Designing a minibinder against a bacterial serine/threonine protein kinase

The target is a bacterial serine/threonine protein kinase, possibly a single domain of it.

Target sequence: MKRIKEACICQTLHFMLKEDVGHDYAVRVVRDEIKKYKESLENSKTKYKILEETEQADGSVIIKIKKQYNTAPVGSYLD

Starting minibinder: SEDDDDDSDIKIEEPIKAHIKIEDDDGGGEKTIEVELPKDKFKSLKQAEKAIKKLEKIIEKYEKEN

A model of the two together, with the target as the first chain:
């Protein structure tokens, strides 16, 4: 018997620059980490919607995301 | 290396919100629950994702006890 009918998770993730490395390298790492994160969602077949993807002044990136909770249907939460 | 992924520089900036709709078995009513997981308890994305996956079981146990 399932009690959860629809669900969604809202997160705000900050992909921060590595410290003590060159800035160009740190920015590339941020870009790569975001790519890996999105690929992880795709590989797990997690339904998601990126609400915001905003580069900060230092080159770090903030992503606001709504995503499927476990395997629960998302219903209209991703609208 | 695989352990390097655990050292990623991803920080949780705001409380994690779970928006959950539950169907009541007694009368077919529905209710919506919003659960917040404080950011201070999760220092990494990996730790937060584990807690999120366990939410359904925690909610189920809590409701059975009440």
């Amino acid at each position: 018997m399932k009690r959860i009918k629809e669900a969604c998770i809202c997160q705000t993730l900050h992909f921060m620059l590595k410290e003590d490395v060159g800035h160009d390298y740190a920015v590339r790492v941020v870009r790569d980490e975001i790519k890996k994160y999105k690929e992880s969602l795709e590989n797990s077949k997690t339904k998601y919607k990126i609400l915001e993807e905003t580069e900060q002044a230092d080159g770090s990136v903030i992503i606001k995301i709504k995503k499927q909770y476990n395997t629960a249907p998302v219903g209209s939460y991703l609208d | 290396s695989e352990d390097d992924d655990d050292d990623s520089d991803i920080k949780i900036e705001e409380p994690i919100k779970a928006h959950i709709k539950i169907e009541d078995d007694d009368g077919g009513g529905e209710k919506t629950i919003e659960v917040e997981l404080p950011k201070d308890k999760f220092k990494s994305l990996k730790q937060a994702e584990k807690a999120i996956k366990k939410l359904e079981k925690i909610i189920e146990k809590y409701e059975k006890e009440n």

Every structure and every effect on binding described here comes from a computer model's assessment of the interface, and none has been measured.

Round 1. What happens when the binder takes three substitutions at once, Asp9 to Asn, Ile22 to Leu and Glu63 to Asn?

Prediction: They are predicted to improve binding. In a loop, Asn9 keeps its backbone pairing with target Met16 and adds contacts with target Leu17 and Lys18. Strand residue 22 and helix residue 63 previously only grazed target Arg3. Now Leu22 rests against target Lys2 and Ile4, and Asn63 hydrogen-bonds to that lysine's backbone. Any of them could be responsible. This design becomes the parent, the one on which the next substitutions are made.

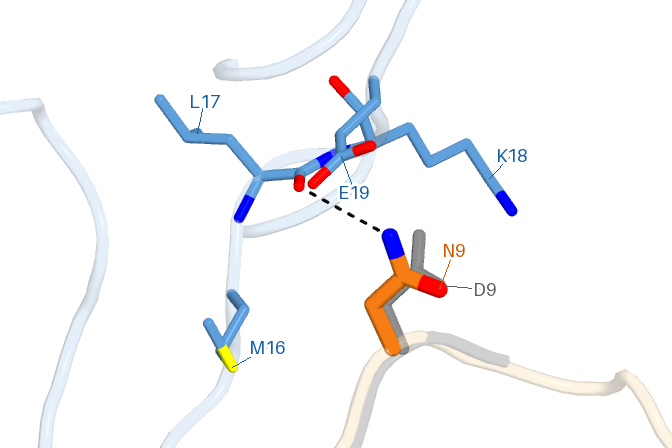
Asp9 to Asn beside target Met16, Leu17 and Lys18, with the old side chain gray, the new one orange and target residues blue. Each close-up shows one of several predicted models, with close polar atoms joined by dashes; the description keeps to bonds found in a majority of the models.

Round 2. What does Ala18 to Ile do in the binder's second strand?

Prediction: Binding is predicted to stay about the same. The small alanine hardly reached the target, whereas isoleucine meets target Ile9 and Tyr69. However, binder Ile59 loses target Ile4, so one hydrophobic contact may simply be traded for another. The parent stays.

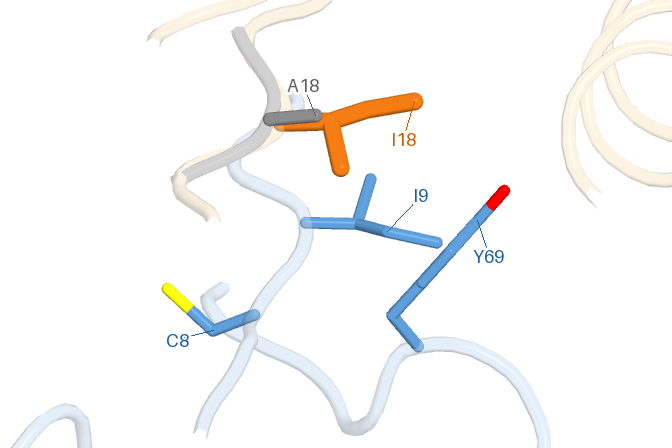
Ala18 to Ile, with target Cys8, Ile9 and Tyr69.

Round 3. How does the binder fare with Lys17 to Ile, Ile20 to Tyr and Glu30 to Leu?

Prediction: This set is predicted to impair binding and is dropped. Residue 17 keeps its backbone bond to target Cys10, and Tyr20 touches target Ala7 as well as Ile4. Leu30, being uncharged, cannot keep the salt bridge to target Lys5, which is one plausible cost.

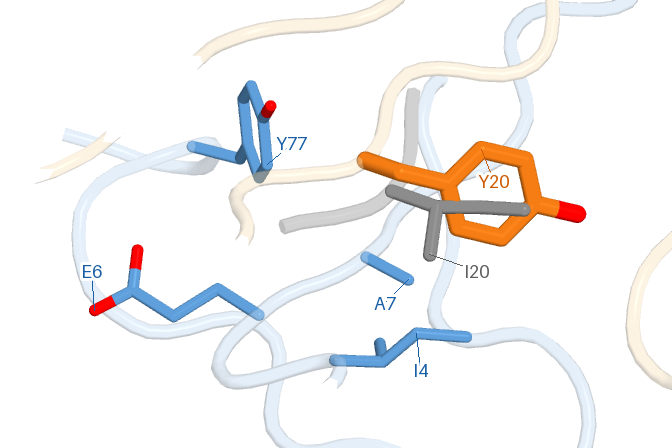
Ile20 to Tyr among target Ile4, Glu6, Ala7 and Tyr77.

Round 4. What about Asn9 to Asp, His19 to Ser and Leu22 to Val?

Prediction: Impaired binding is predicted, so the parent stands. Asp9 still pairs with target Met16. On the second strand, the short Ser19 loses side-chain contact with target Cys8, and Val22 touches target Arg3 in place of Lys2. The smaller side chains may cover the target's strand less well.

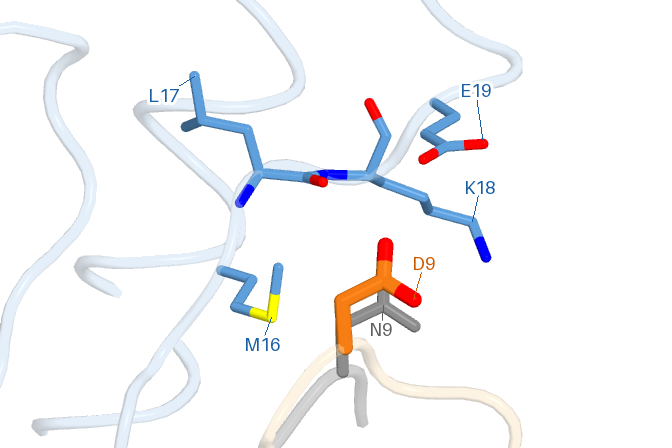
Asn9 to Asp, alongside target Met16, Leu17 and Lys18.

Round 5. Suppose Ala18 to Ile comes with His19 to Ile and Glu56 to Asp?

Prediction: The combination is predicted to improve binding and becomes the parent. Ile18 again reaches target Ile9 and Tyr69. Ile19 preserves the histidine's contacts with target Cys8 and Tyr77, and its branched shape suits a strand. On the helix, Asp56 adds hydrogen bonds to target Tyr69 and Asn70. Since Ile18 alone made little difference, the gain probably needs one or both of its companions.

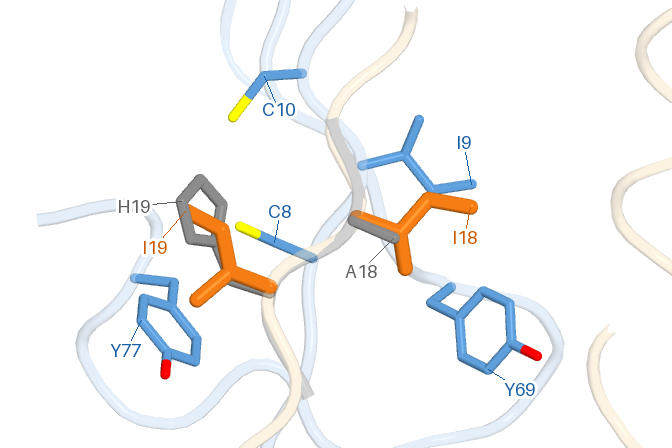
His19 to Ile and Ala18 to Ile, with target Cys8, Ile9, Tyr69 and Tyr77.

Round 6. Where do Ile18 to Ala, Asp56 to Pro and Asn63 to Ala lead?

Prediction: They are predicted to impair binding, and none is kept. Ala18 withdraws from target Ile9 and Tyr69, Pro56 gives up the hydrogen bonds to target Tyr69 and Asn70, and Ala63 lets go of target Lys2. Proline also lacks the backbone hydrogen a helix relies on, so it may disturb the binder's fold.

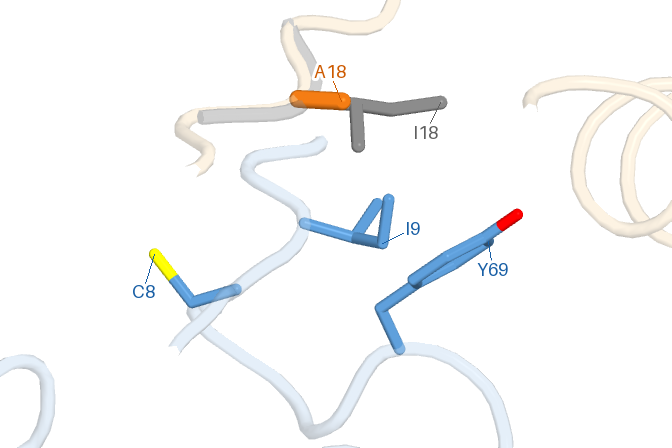
Ile18 to Ala near target Cys8, Ile9 and Tyr69.

Round 7. What is the effect of Asn9 to Asp, Glu14 to Lys and Asp56 to Glu?

Prediction: The model predicts impaired binding, and the parent remains. Asp9 gains a salt bridge to target Lys18, but loop residue 14 loses its hydrogen bond to target Thr12, and the longer Glu56 keeps only part of the bonding to target Tyr69. An added charge pair apparently does not make up for the other changes.

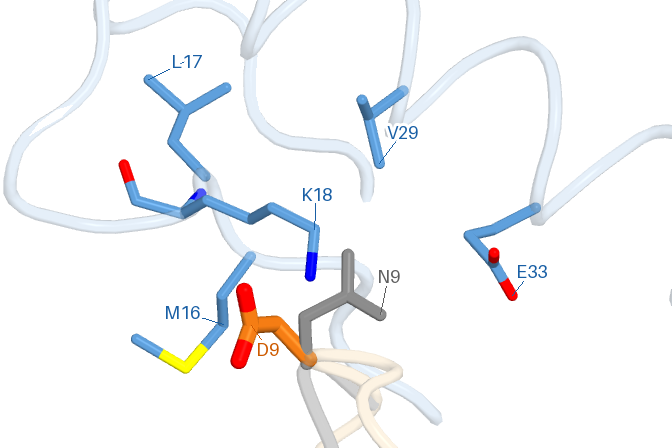
Asn9 to Asp, shown with target Met16, Lys18 and Glu33.

Round 8. How do Ile10 to Arg, Glu14 to Ser and Asp24 to Tyr play out?

Prediction: Binding is predicted to be greatly impaired, and the set is discarded. Ile10, in the first strand, lay against target Leu13 and Phe15. Arginine keeps only the phenylalanine and forms a salt bridge with target Glu33, bringing charge to a greasy patch. Ser14 still hydrogen-bonds to target Thr12, while Tyr24 forfeits the salt bridge to target Lys2. Positions 10 and 24 are both reasonable suspects.

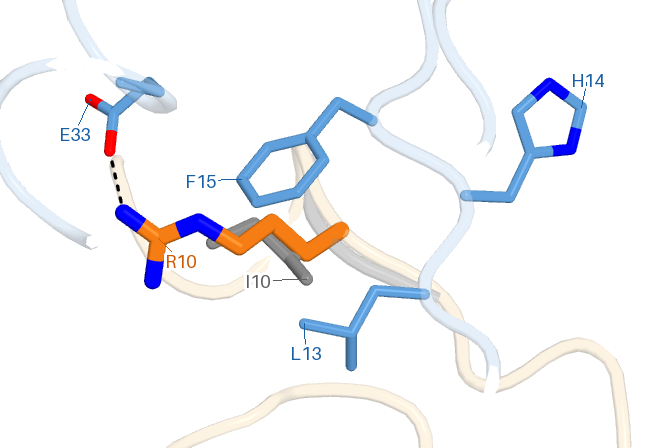
Ile10 to Arg amid target Leu13, Phe15 and Glu33.

Round 9. And if the substitutions are Glu14 to Gln, Leu22 to Ser and Ile59 to Leu?

Prediction: These are predicted to impair binding, leaving the parent in place. Gln14 and Leu59 preserve the contacts with target Thr12 and Tyr69, respectively. Small, polar Ser22 loses leucine's hold on target Lys2 and Ile4, the likeliest cause. The salt bridges from binder Asp24 to target Lys2 and binder Glu49 to target Lys67 also disappear.

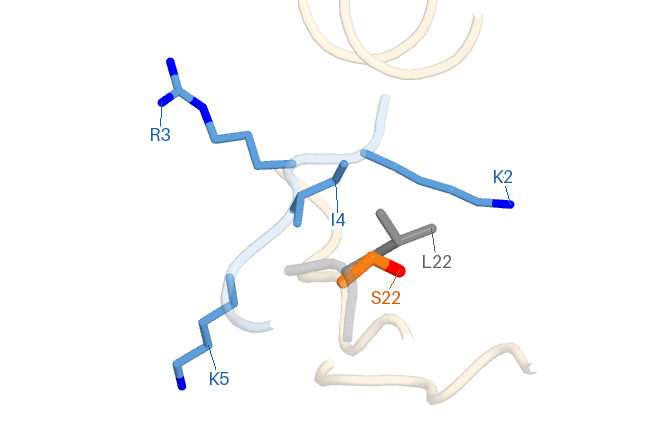
Leu22 to Ser beside target Lys2, Arg3, Ile4 and Lys5.

Round 10. What comes of Pro15 to Ala, Glu23 to Pro and Asn63 to Ala?

Prediction: No appreciable change in binding is predicted, and the parent is retained. Residue 15 only brushes target Cys10 either way. Pro23 loses the backbone pairing with target Arg3 and the salt bridges to target Arg3 and Lys5, while Ala63 releases target Lys2. The contacts do not explain why these losses cost so little.

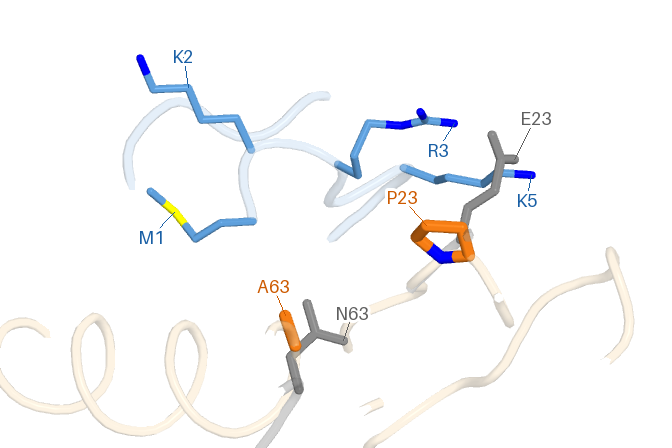
Glu23 to Pro and Asn63 to Ala, with target Met1, Lys2, Arg3 and Lys5.

Round 11. How does the design respond to Asp6 to His, Thr32 to Met and Glu49 to Trp?

Prediction: The trio is predicted to impair binding and is set aside. Residues 6 and 32 have little contact with the target before or after. The clearest change is on the helix, where Glu49's salt bridge to target Lys67 gives way to a tryptophan that merely skims target Asn70. Bulk seems a poor exchange for that charge pair.

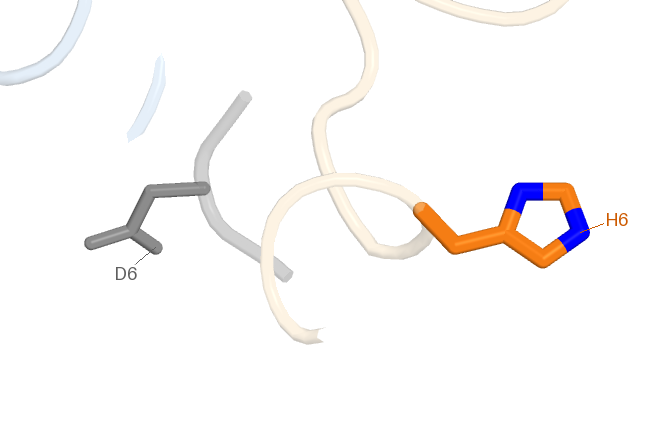
Asp6 to His, with the old binder laid onto the new pose and no target residue close enough to draw.

Round 12. What follows from Lys17 to Phe, Glu23 to Asp and Ile52 to Thr?

Prediction: Binding is predicted to be impaired, so nothing carries forward. Phe17 retains the backbone bond to target Cys10. The shorter Asp23 loses the salt bridges to target Arg3 and Lys5, though round 10 tolerated that. Suspicion therefore falls more on polar Thr52, which hydrogen-bonds to target Tyr69 but abandons isoleucine's hydrophobic contact with that residue and target Ile9.

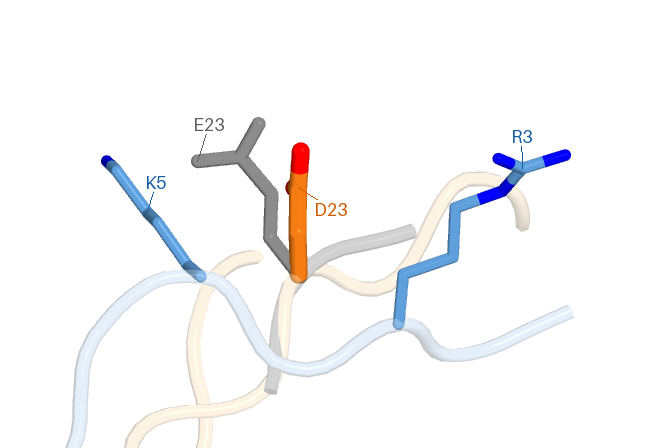
Glu23 to Asp next to target Arg3 and Lys5.

Round 13. Which way do Lys11 to Leu, Ile19 to Ala and Asn63 to Glu move the design?

Prediction: Together they are predicted to impair binding, and the parent holds. Leu11 makes the same contacts as lysine, with target His14 and Met16. Ala19 loses side-chain contact with target Cys8, as serine did, and Glu63 loses the hydrogen bond to target Lys2. Either loss could contribute.

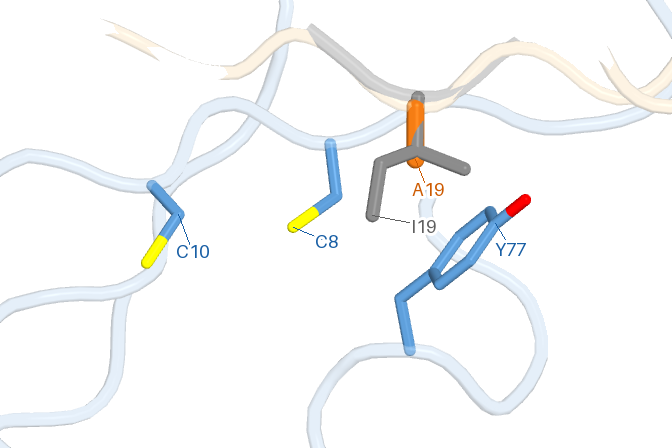
Ile19 to Ala, with target Cys8, Cys10 and Tyr77.

Round 14. What if the second strand carries Ile19 to Val, Lys21 to Glu and Leu22 to Glu?

Prediction: This version is predicted to impair binding and is not adopted. Lys21 formed a salt bridge with target Glu6. Glutamate finds target Lys5 instead, but sits close to the like charge of that same Glu6. Meanwhile Val19 loses side-chain contact with target Cys8, and Glu22 leaves target Lys2 and Ile4. Repulsion and poorer hydrophobic fit may both matter.

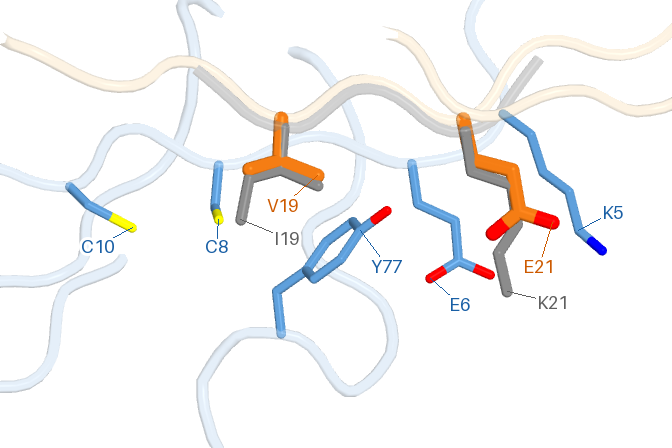
Lys21 to Glu and Ile19 to Val, with target Lys5, Glu6, Cys8 and Tyr77.

Round 15. What do Ile10 to Tyr, Lys17 to Met and Ile18 to Val bring?

Prediction: A large impairment of binding is predicted, and the parent stays. Met17 and Val18 keep their predecessors' contacts, while Tyr10 touches target Phe15 but no longer Leu13. Both replacements of Ile10 accompany a steep decline, suggesting that this site prefers a compact aliphatic side chain, although neither was tried alone.

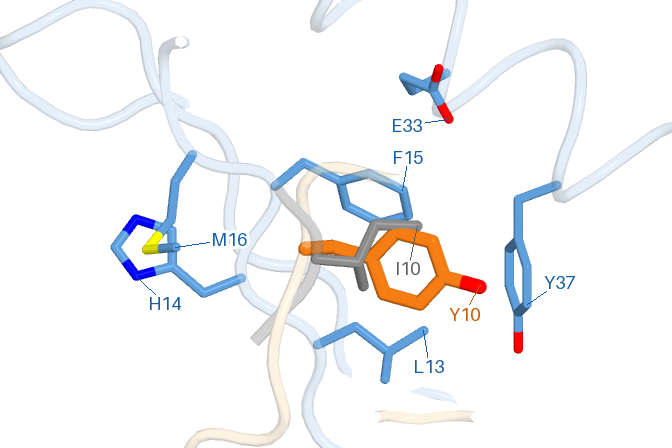
Ile10 to Tyr, surrounded by target Leu13, Phe15, Glu33 and Tyr37.

Round 16. What does Asp5 to Trp do in the binder's opening loop?

Prediction: It is predicted to improve binding, giving a new parent. Aspartate had no lasting contact, whereas the broad tryptophan ring lies against Lys36 and Tyr37 on a target helix, probably burying fresh surface. Binder Asn9 also gains a hydrogen bond to target Glu33. Binder Ile18 slips from target Ile9 and binder Ile10 from target Leu13, so losing that leucine contact is unlikely to explain rounds 8 and 15 by itself.

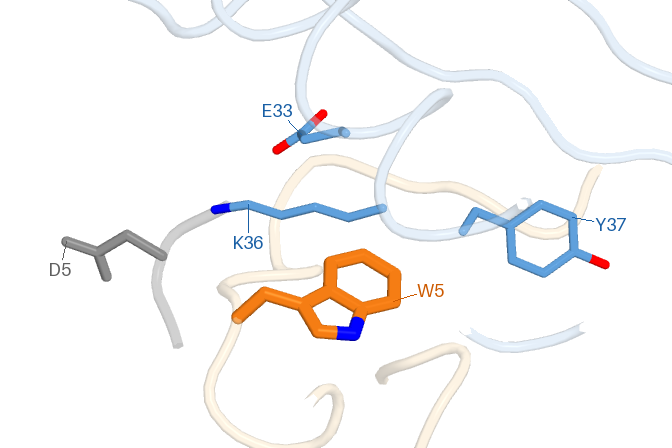
Asp5 to Trp by target Glu33, Lys36 and Tyr37, with the old binder laid onto the new pose.

Round 17. How about Lys11 to Leu, Asp25 to Thr and Val35 to Ile?

Prediction: Improved binding is predicted, and all three enter the parent. Leu11 keeps its contacts with target His14 and Met16, and residue 35 stays off the interface. Loop residue 25 trades a salt bridge to target Arg3 for close contact with it and an extra hydrogen bond to the backbone of target Met1. Binder Asn63 gains backbone pairing with target Lys2. A snugger fit at this end of the target may be the reason.

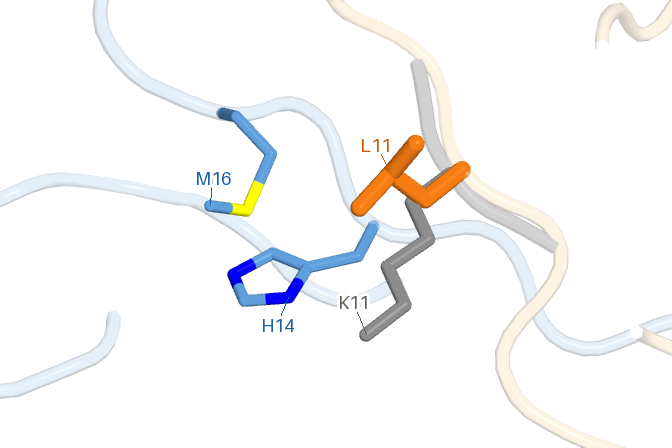
Lys11 to Leu beside target His14 and Met16.

Round 18. What results from Thr25 to Asp, Glu30 to Ile and Asp56 to Glu?

Prediction: The set is predicted to impair binding and is left behind. Asp25 regains the salt bridge to target Arg3 but loses threonine's extra bond to target Met1. Ile30 surrenders the salt bridge to target Lys5. Glu56 again bonds less fully to target Tyr69, and binder Ile52 and Ile59 lose target Ile9 and Tyr69, respectively, hinting that the helix sits less well.

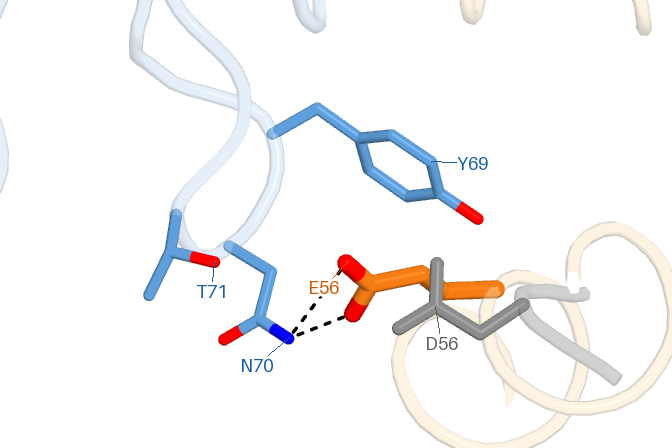
Asp56 to Glu, with target Tyr69, Asn70 and Thr71.

Round 19. What happens with Asp6 to Ser, Thr25 to Asp and Asp56 to Glu?

Prediction: Binding is predicted to be severely impaired, so the parent is kept. Asp6 has a salt bridge to target Lys18 in this parent, which serine cannot make. Positions 25 and 56 lose the same hydrogen bonds as in round 18, and this time Asp25 forms no bridge to target Arg3. The steeper fall points toward Asp6, though the two rounds also differ at position 30.

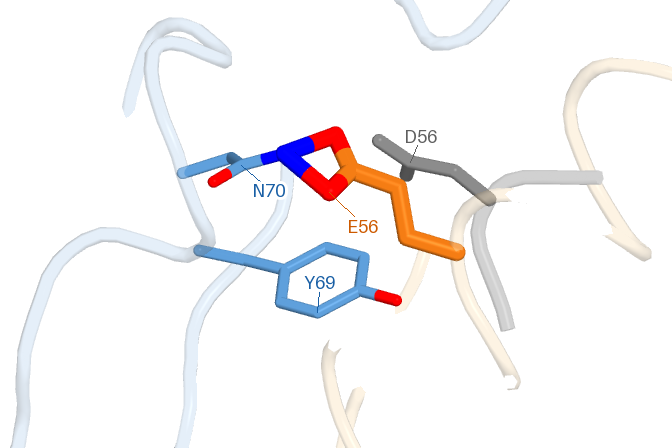
Asp56 to Glu near target Tyr69 and Asn70.

The best design overall comes from round 17 and is predicted to bind far better than the start, with a confidently modelled interface. It carries Asp5 to Trp, Asp9 to Asn, Lys11 to Leu, Ala18 to Ile, His19 to Ile, Ile22 to Leu, Asp25 to Thr, Val35 to Ile, Glu56 to Asp and Glu63 to Asn.

Final sequence: SEDDWDDSNILIEEPIKIIIKLEDTDGGGEKTIEIELPKDKFKSLKQAEKAIKKLDKIIEKYNKEN

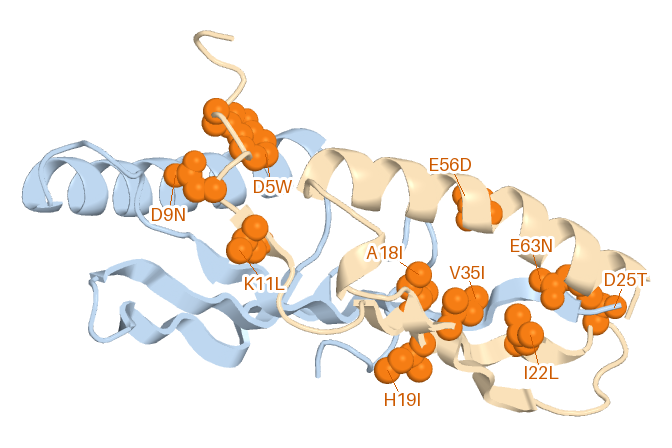
The whole final complex, with the target pale blue, the binder pale orange and side chains that differ from the start as orange spheres.

So what does this target want from a binder? The predictions favor an extended chain, binder residues 9 to 25, pairing backbone to backbone along the target from Met16 to Met1. Its aliphatic side chains supply the fit: Ile10 against target Phe15, Ile18 against Ile9 and Tyr69, Ile19 against Cys8 and Tyr77, Ile20 against Ile4 and Ala7, and Leu22 against Lys2 and Ile4. From the binder's helix, Ile52 and Ile59 add hydrophobic contact with target Tyr69. A large aromatic at binder position 5, reaching target Lys36 and Tyr37, is the one gain traced to a single substitution.

Around these, the predictions favor short hydrogen-bonding side chains, with Asn9 at target Met16, Thr25 at target Met1 and Asp56 at target Tyr69 and Asn70. They also favor matched charges, with binder Asp6, Asp24, Glu30 and Glu49 facing target Lys18, Lys2, Lys5 and Lys67, and binder Lys21 facing target Glu6.

With the caution that these changes were tried in groups, the predictions argue against charge or a bulky ring at binder position 10, smaller side chains at 19, small or polar ones at 22 and 52, an acid at 21, glutamate or proline at 56, and removing the acids that face the target's lysines at 6, 24, 30 and 49.